# Mutating a minibinder against a bacterial transcriptional accessory protein

The target was a bacterial transcriptional accessory protein, or possibly one domain of it: MAFPLDPRDKIETFEFDPRVKTPEDLVTGMELPGIVTNITNFGAFVDIGVHQDGLVHISQLAYRFVKDPNEVVKLHQHVRVKVLEVDRRRHRISLTMKF

The starting minibinder was: MALFKFKYKGKSYTAKASEREAKRALRVAKSVRENGKLVDDDGSWQDLGALSDILAQKLGKEKAVELMDNLMNDDVSIVKEITFDDEVVEEENQ

Modelled complex:
């Protein structure tokens, strides 16, 4: 059992949306909580609880030009995303943070 | 460490990557070379991310994003300017 060492340490709880368990449960336009799992030059990967990460393309991170995705998101950050498209054949889930 | 080789607009480049990263990128690169586009089995976002990071090492982030966008949309016009070697050369152990 670990104790907080600093009263400023607040633990933000995170739960995936229970409505979705697999990519087949996703519908375009769904707003879901997610966790950033990786950041690359072309975007951020986000775990939304369906055993397959989605991608927030760099153009979908903010309503401004984003030169570096690390300017907008950080690894392990809790985010809200909206489903843009699900391509199950290619194992690709496209997400946006612009909403 | 592994060496990932490619040509862009006739100029040859060699990028360094971990073996895992290079293998992921190579799966995508081989499919593009053989098919002229991505096909259903060619890779996860992680494979595409690995290729993007490797391209960015030599071509810069903006060009790498542009090339990856074209690949993801099956637009081969700009991808015709890029050719991948289909071998990865491992660096010798120290």
């Amino acid at each position: 059992m670990a104790f907080p060492l600093d009263p400023r340490d607040k633990i933000e709880t995170f739960e995936f949306d229970p409505r979705v368990k697999t990519p087949e449960d996703l519908v375009t336009g769904m707003e879901l909580p997610g966790i950033v799992t990786n950041i690359t030059n072309f975007g951020a990967f986000v775990d939304i609880g369906v055993h397959q990460d989605g991608l927030v393309h760099i153009s979908q991170l903010a309503y401004r030009f984003v030169k570096d995705p690390n300017e907008v998101v950080k690894l392990h950050q809790h985010v809200r995303v909206k489903v843009l498209e699900v391509d199950r054949r290619r194992h690709r889930i496209s997400l946006t943070m612009k909403f | 460490m592994a060496l990932f080789k490619f040509k862009y607009k006739g100029k040859s480049y060699t990028a360094k990557a971990s073996e895992r990263e290079a293998k992921r990128a190579l799966r995508v690169a081989k499919s593009v070379r053989e098919n002229g586009k991505l096909v259903d089995d060619d890779g996860s976002w992680q494979d595409l991310g690995a290729l993007s990071d490797i391209l960015a090492q030599k071509l810069g982030k903006e060009k790498a994003v542009e090339l990856m966008d074209n690949l993801m949309n099956d637009d081969v016009s700009i991808v015709k300017e890029i050719t991948f070697d289909d071998e990865v050369v491992e660096e010798e152990n120290q």

All structures and binding outcomes here came from computed predictions of the interface, not from measurements.

1. With serine in place of the binder's Asp69, predicted binding was reduced. The aspartate, in the third helix, had rested against the target's His57 and hydrogen-bonded to it. Serine is shorter and uncharged, so it may have been a poorer partner, though the candidate's pose was too uncertain to tell. The starting design remained the parent.

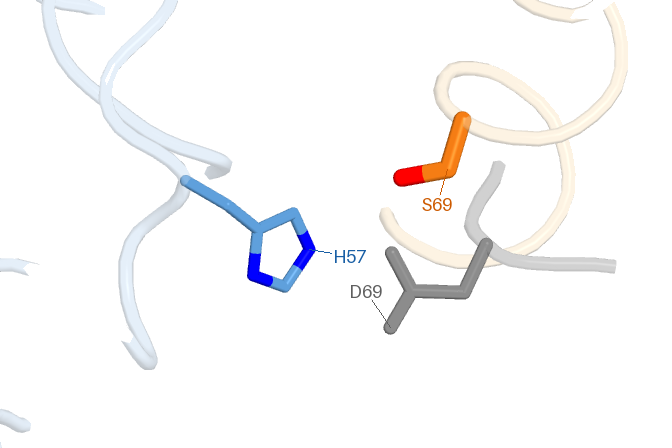
Serine in place of Asp69 near the target's His57, with the old side chain gray, the new one orange and target residues blue. The close-ups each come from a single predicted structure, whose polar contacts are dashed; the text counts only contacts that most of the models share.

2. Lysine in place of Asp40, histidine in place of Gln46 and isoleucine in place of Val65 together made the modelled interaction weaker. Asp40 had grazed the target's Arg90, Val65 had leaned on its Phe42, and Gln46 had no lasting partner. Lysine beside arginine could have caused repulsion, but with no reliable pose and several mutations, the cause stayed open. None was kept.

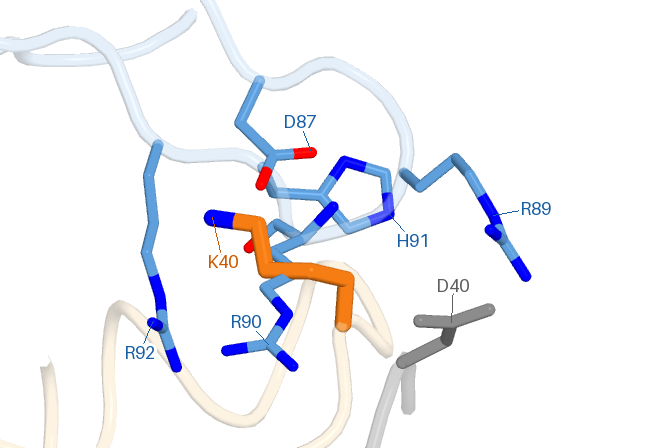
Lysine in place of Asp40, overlaid on the parent's pose near the target's Arg89, Arg90 and Arg92.

3. This candidate carried leucine in place of Trp45, asparagine in place of Asp53 and isoleucine in place of Leu59, all in the second helix. It ranked far better and became the parent. Tryptophan had touched the target's Phe45, Leu55 and Arg92; leucine kept Phe45 and Arg92. Asn53 preserved the hydrogen bond to the target's Asn41, and position 59 still made no steady contact. Meanwhile, the binder's Asp40 settled against Arg90, and its Gln46 met the target's Asn38 and Phe45. A smaller side chain at 45 may have let the helix seat better, but no mutation was tested alone.

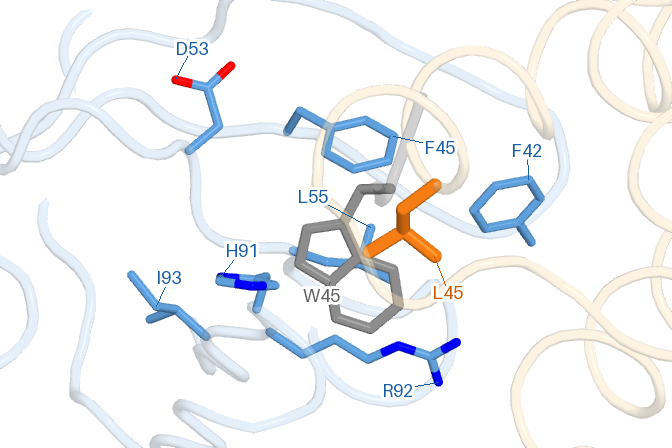
Leucine in place of Trp45, with the target's Phe45, Leu55 and Arg92.

4. Histidine in place of Asp41 and lysine in place of Asp69 greatly reduced predicted binding. Asp41, in a loop, had only brushed the target's Arg90 and His91, while Asp69 had bonded to His57. Removing acids that faced basic residues was a plausible cause, though no dependable pose emerged. The parent stayed.

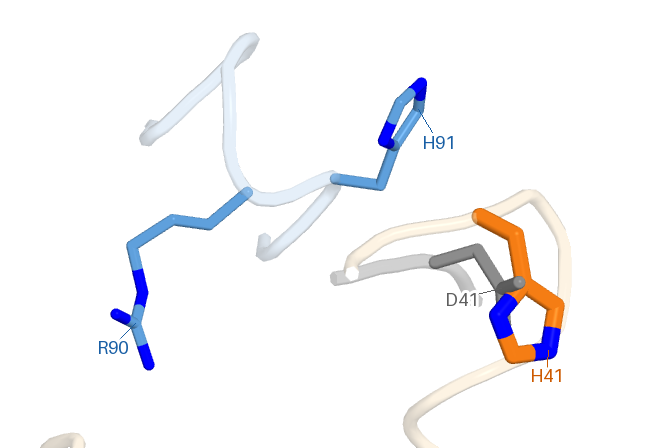
Histidine in place of Asp41, near the target's Arg90 and His91.

5. With arginine in place of Asp41, leucine in place of Met68 and asparagine in place of Asp74, the modelled interaction got much weaker. Met68 had lain against the target's Phe42, and Asp74 had formed a salt bridge with Arg90. Neutral asparagine cannot form that bridge, and Arg41 put a positive charge near the same arginine. Either might have hurt, as might the leucine, but the binder could not be placed reliably. The candidate was dropped.

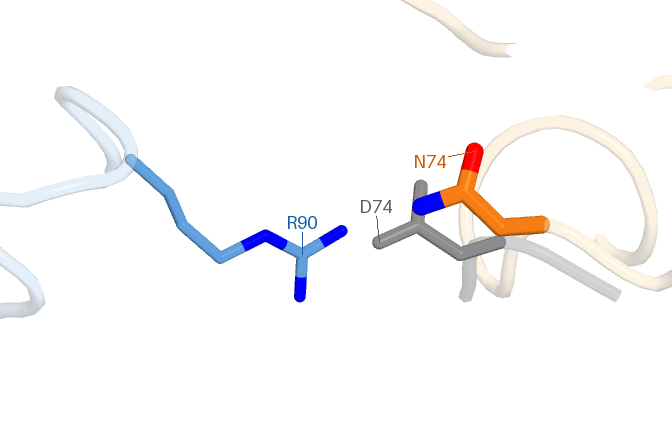
Asparagine in place of Asp74, overlaid on the parent's pose beside the target's Arg90.

6. Glycine in place of Leu38, paired with glutamate in place of Asp69, ranked far worse and was set aside. Leu38 had made only glancing contact with the target's Arg92. Glutamate kept the charge facing His57 but added length, which may have spoiled the hydrogen bond; glycine could equally have loosened its loop. The uncertain pose did not separate these explanations.

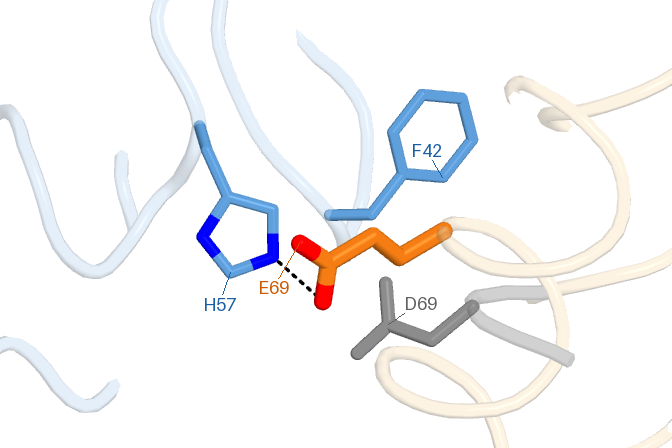
Glutamate in place of Asp69, with the target's Phe42 and His57.

7. Valine in place of Ile78 left predicted binding essentially unchanged. Neither side chain, in the binder's fourth helix, made steady contact with the target, so trimming a methyl group apparently mattered little. The parent kept isoleucine.

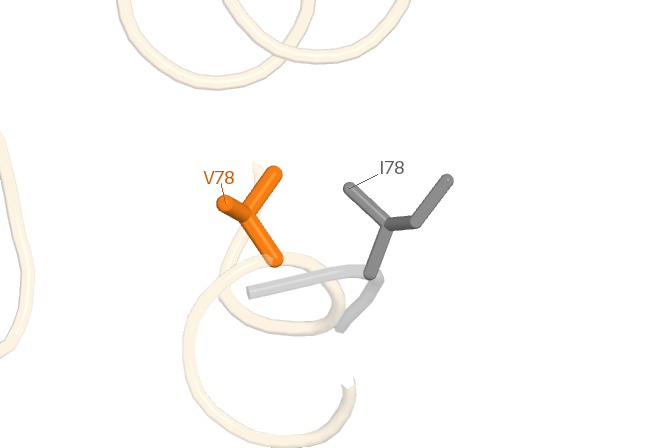
Valine in place of Ile78, with no target residue close enough to draw.

8. Given glutamate in place of Gln46, the binder ranked far worse. Glutamine had lain on the target's Phe45 and hydrogen-bonded to its Asn38 and Asp53. Glutamate has nearly the same shape, but normally cannot donate a hydrogen bond and would repel that aspartate. This was a likely explanation, although no trustworthy pose confirmed it. Glutamine was retained.

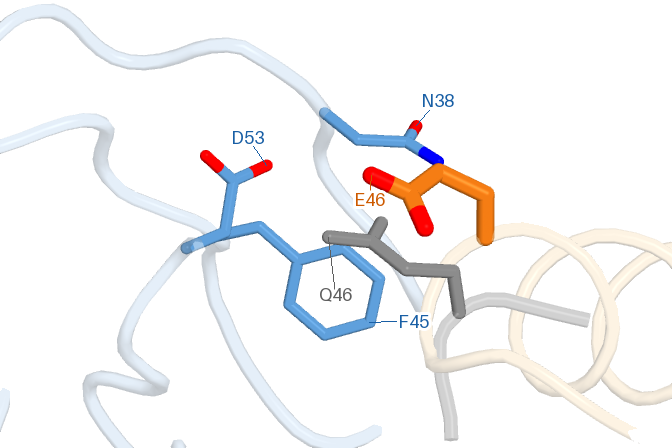
Glutamate in place of Gln46, with the target's Asn38, Phe45 and Asp53.

9. Threonine in place of Asp40, valine in place of Leu48 and tyrosine in place of Asp69 sharply reduced predicted binding. In the parent, Asp40 had formed salt bridges with the target's Arg89 and Arg90, Leu48 had pressed on Phe42, and Asp69 had held His57. The candidate disturbed all these sites and had no clear pose, so blame could not be assigned. It went no further.

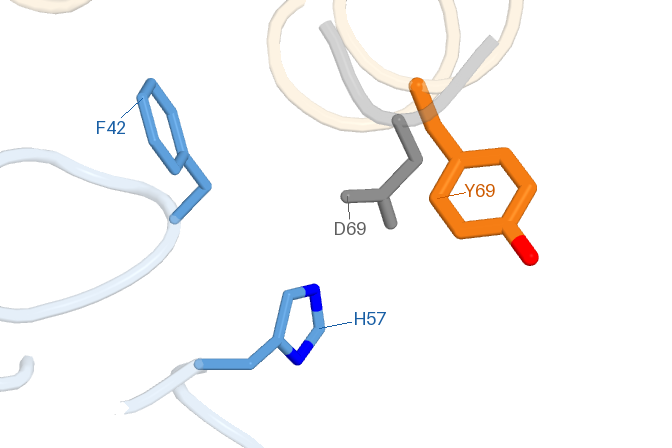
Tyrosine in place of Asp69, overlaid on the parent's pose near the target's Phe42 and His57.

10. With tryptophan in place of Asp40 and glutamine in place of Asp41, the modelled interaction became much weaker. Tryptophan lay against the target's Arg90 and Arg92 but gave up aspartate's salt bridges, and Gln41 only skimmed His91. Hydrogen bonds from the binder's Gln46 to Asn38 and from its Met72 backbone to Arg90 also vanished. Aromatic packing seemed a poor substitute for negative charge in this loop, and the parent stood.

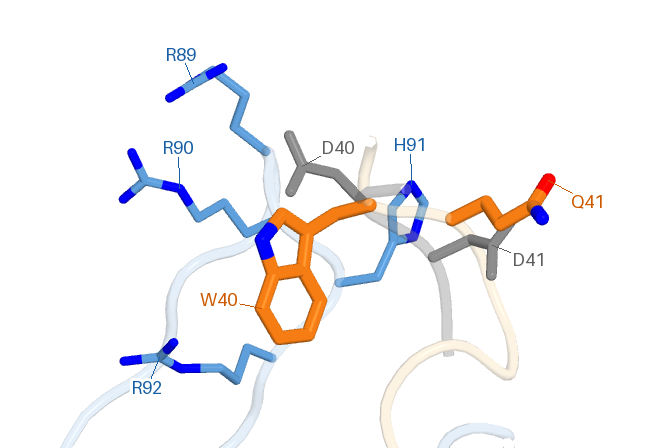
Tryptophan in place of Asp40 and glutamine in place of Asp41, with the target's Arg89, Arg90, His91 and Arg92.

11. Alanine in place of Ser52 improved predicted binding, giving a new parent. Serine had hydrogen-bonded to the target's Asn41 and touched Phe42; alanine kept only the Phe42 contact. The binder's Leu45 now reached Leu55 and its Asn53 reached Thr40, while Gln46 lost its bond to the target's Asp53 and Met72 its backbone bond to Arg90. A helix-favoring, nonpolar residue beside the aromatic ring may have been worth more than the lost hydrogen bonds.

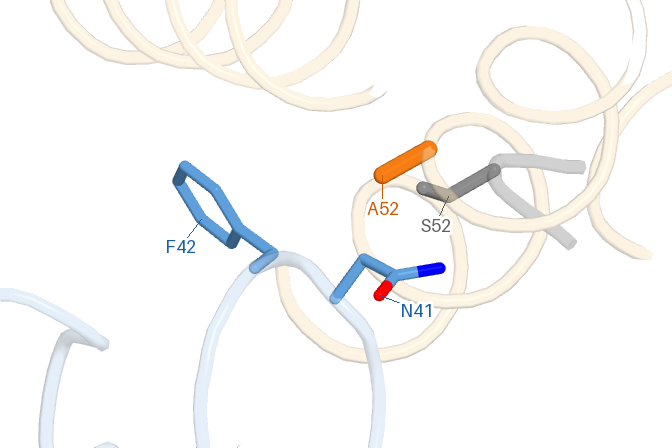
Alanine in place of Ser52, with the target's Asn41 and Phe42.

12. Leucine in place of Phe84 ranked far worse and was discarded. This residue, in the binder's third strand, had no steady target contact, and the candidate had no convincing pose. The contacts did not explain the result; perhaps the ring supported the binder's own fold.

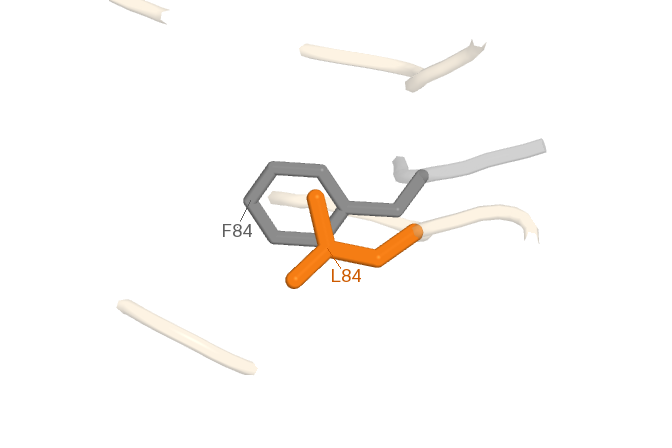
Leucine in place of Phe84, with no target residue close enough to draw.

13. Glycine in place of Asp47 made the modelled interaction stronger and was carried forward. Neither residue at this position in the second helix touched the target consistently. The contacts offered no explanation, and glycine usually destabilizes helices, so the gain was hard to generalize.

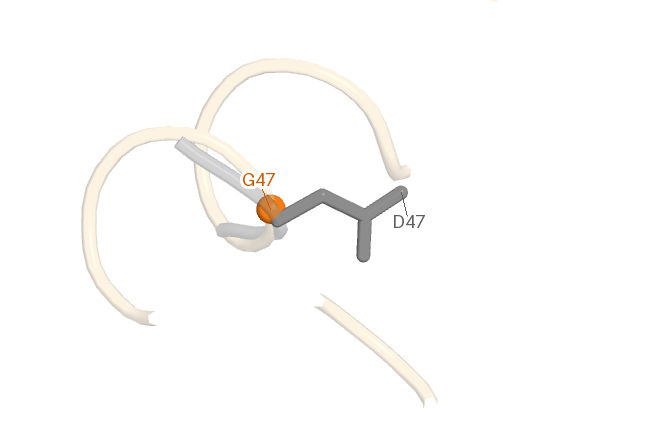
Glycine in place of Asp47, with no target residue close enough to draw.

14. For tyrosine in place of Asp42 and phenylalanine in place of Asp74, predicted binding was greatly reduced. Asp42 had nestled against the target's Gln52 and His91, and Asp74 had paired with Arg90. Exchanging small loop acids for bulky rings removed charge and may have crowded the site, but the pose was unresolved. Both aspartates stayed.

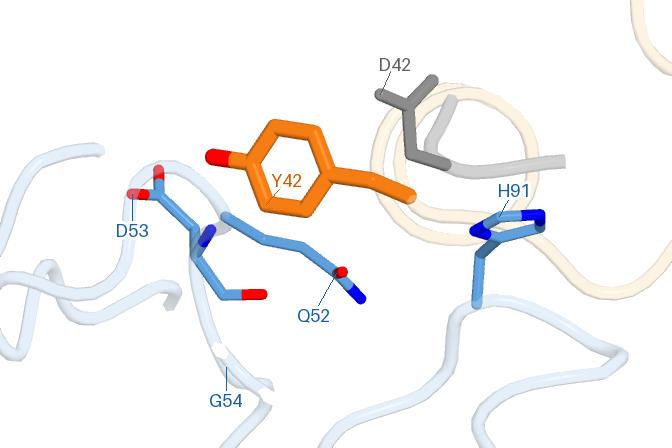
Tyrosine in place of Asp42, overlaid on the parent's pose near the target's Gln52 and His91.

15. Histidine in place of Gln46, together with lysine in place of Asn70, ranked better and became the parent. Histidine kept the contact with the target's Phe45 and traded a hydrogen bond to Asn38 for one to the target's Asp53. Position 70 still had no regular partner. The binder's Asp40 moved a salt bridge from Arg89 to Arg92, Met72 gained contact with Arg92, and Asp42 left Gln52. A ring able to donate a hydrogen bond plausibly suited this spot, but histidine was never tested alone, and it had ranked worse with different companions in candidate 2.

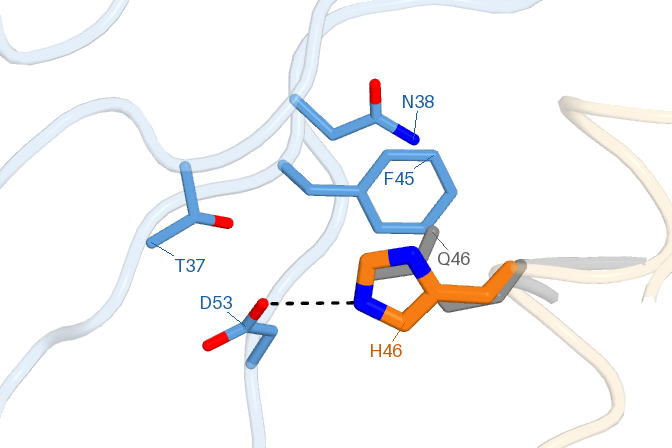
Histidine in place of Gln46, with the target's Asn38, Phe45 and Asp53.

16. With tyrosine in place of Leu45, the modelled interaction got far weaker. Tyrosine kept leucine's contacts with the target's Phe45, Leu55 and Arg92, reached Ile93 and hydrogen-bonded to Ser94. However, the binder's Asp40 lost its salt bridges to Arg90 and Arg92, regaining only the one to Arg89. The larger ring may have displaced that loop, a reading consistent with the earlier gain when tryptophan was removed. Leucine was kept.

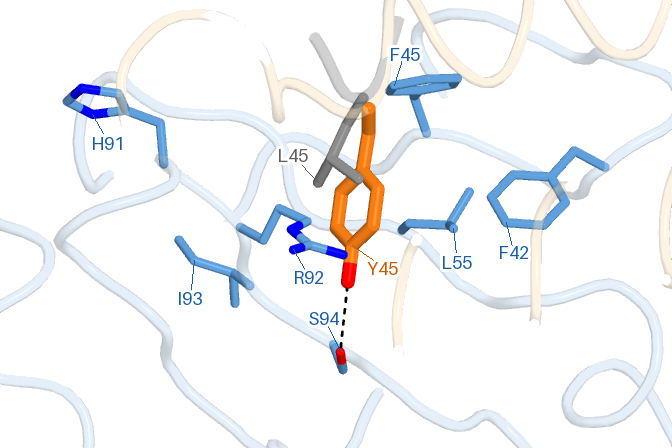
Tyrosine in place of Leu45, with the target's Phe45, Leu55, Arg92, Ile93 and Ser94.

Candidate 15 was the best overall, ranking far better than the start, with a confidently predicted interface. It carried Leu45, His46, Gly47, Ala52, Asn53, Ile59 and Lys70.

Its sequence was: MALFKFKYKGKSYTAKASEREAKRALRVAKSVRENGKLVDDDGSLHGLGALANILAQKIGKEKAVELMDKLMNDDVSIVKEITFDDEVVEEENQ

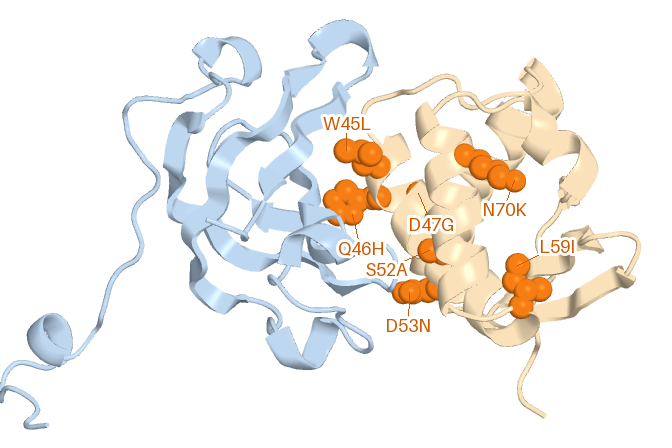
The final complex, with the target pale blue, the binder pale orange and side chains that differ from the start as orange spheres.

For this target, the predictions favor nonpolar packing flanked by well-matched polar groups. The target's Phe42 was covered by the binder's Leu48, Ala52, Val65, Met68 and Met72, with alanine preferred to serine at 52. The patch formed by the target's Phe45, Leu55 and Arg92 suited a medium-sized leucine at binder position 45, rather than a large aromatic.

Around that core, the predictions favor aspartates at binder positions 40 and 74 facing the target's Arg90, with Asp40 also reaching Arg92, and Asp69 bonding to His57. Every candidate replacing one of these ranked worse, though only Asp69 was changed alone. Position 46 suited a hydrogen-bond donor such as histidine or glutamine near the target's Asp53, while the binder's Asn53 and Lys61 met the target's Asn41 and Lys61 also bonded to the backbone of the target's Lys67.

The models argue against an acid at 46, against stripping negative charge from the loops facing the arginines, and against shrinking Phe84 to leucine. They also caution against adding bulk simply to gain contacts, since it may cost salt bridges nearby.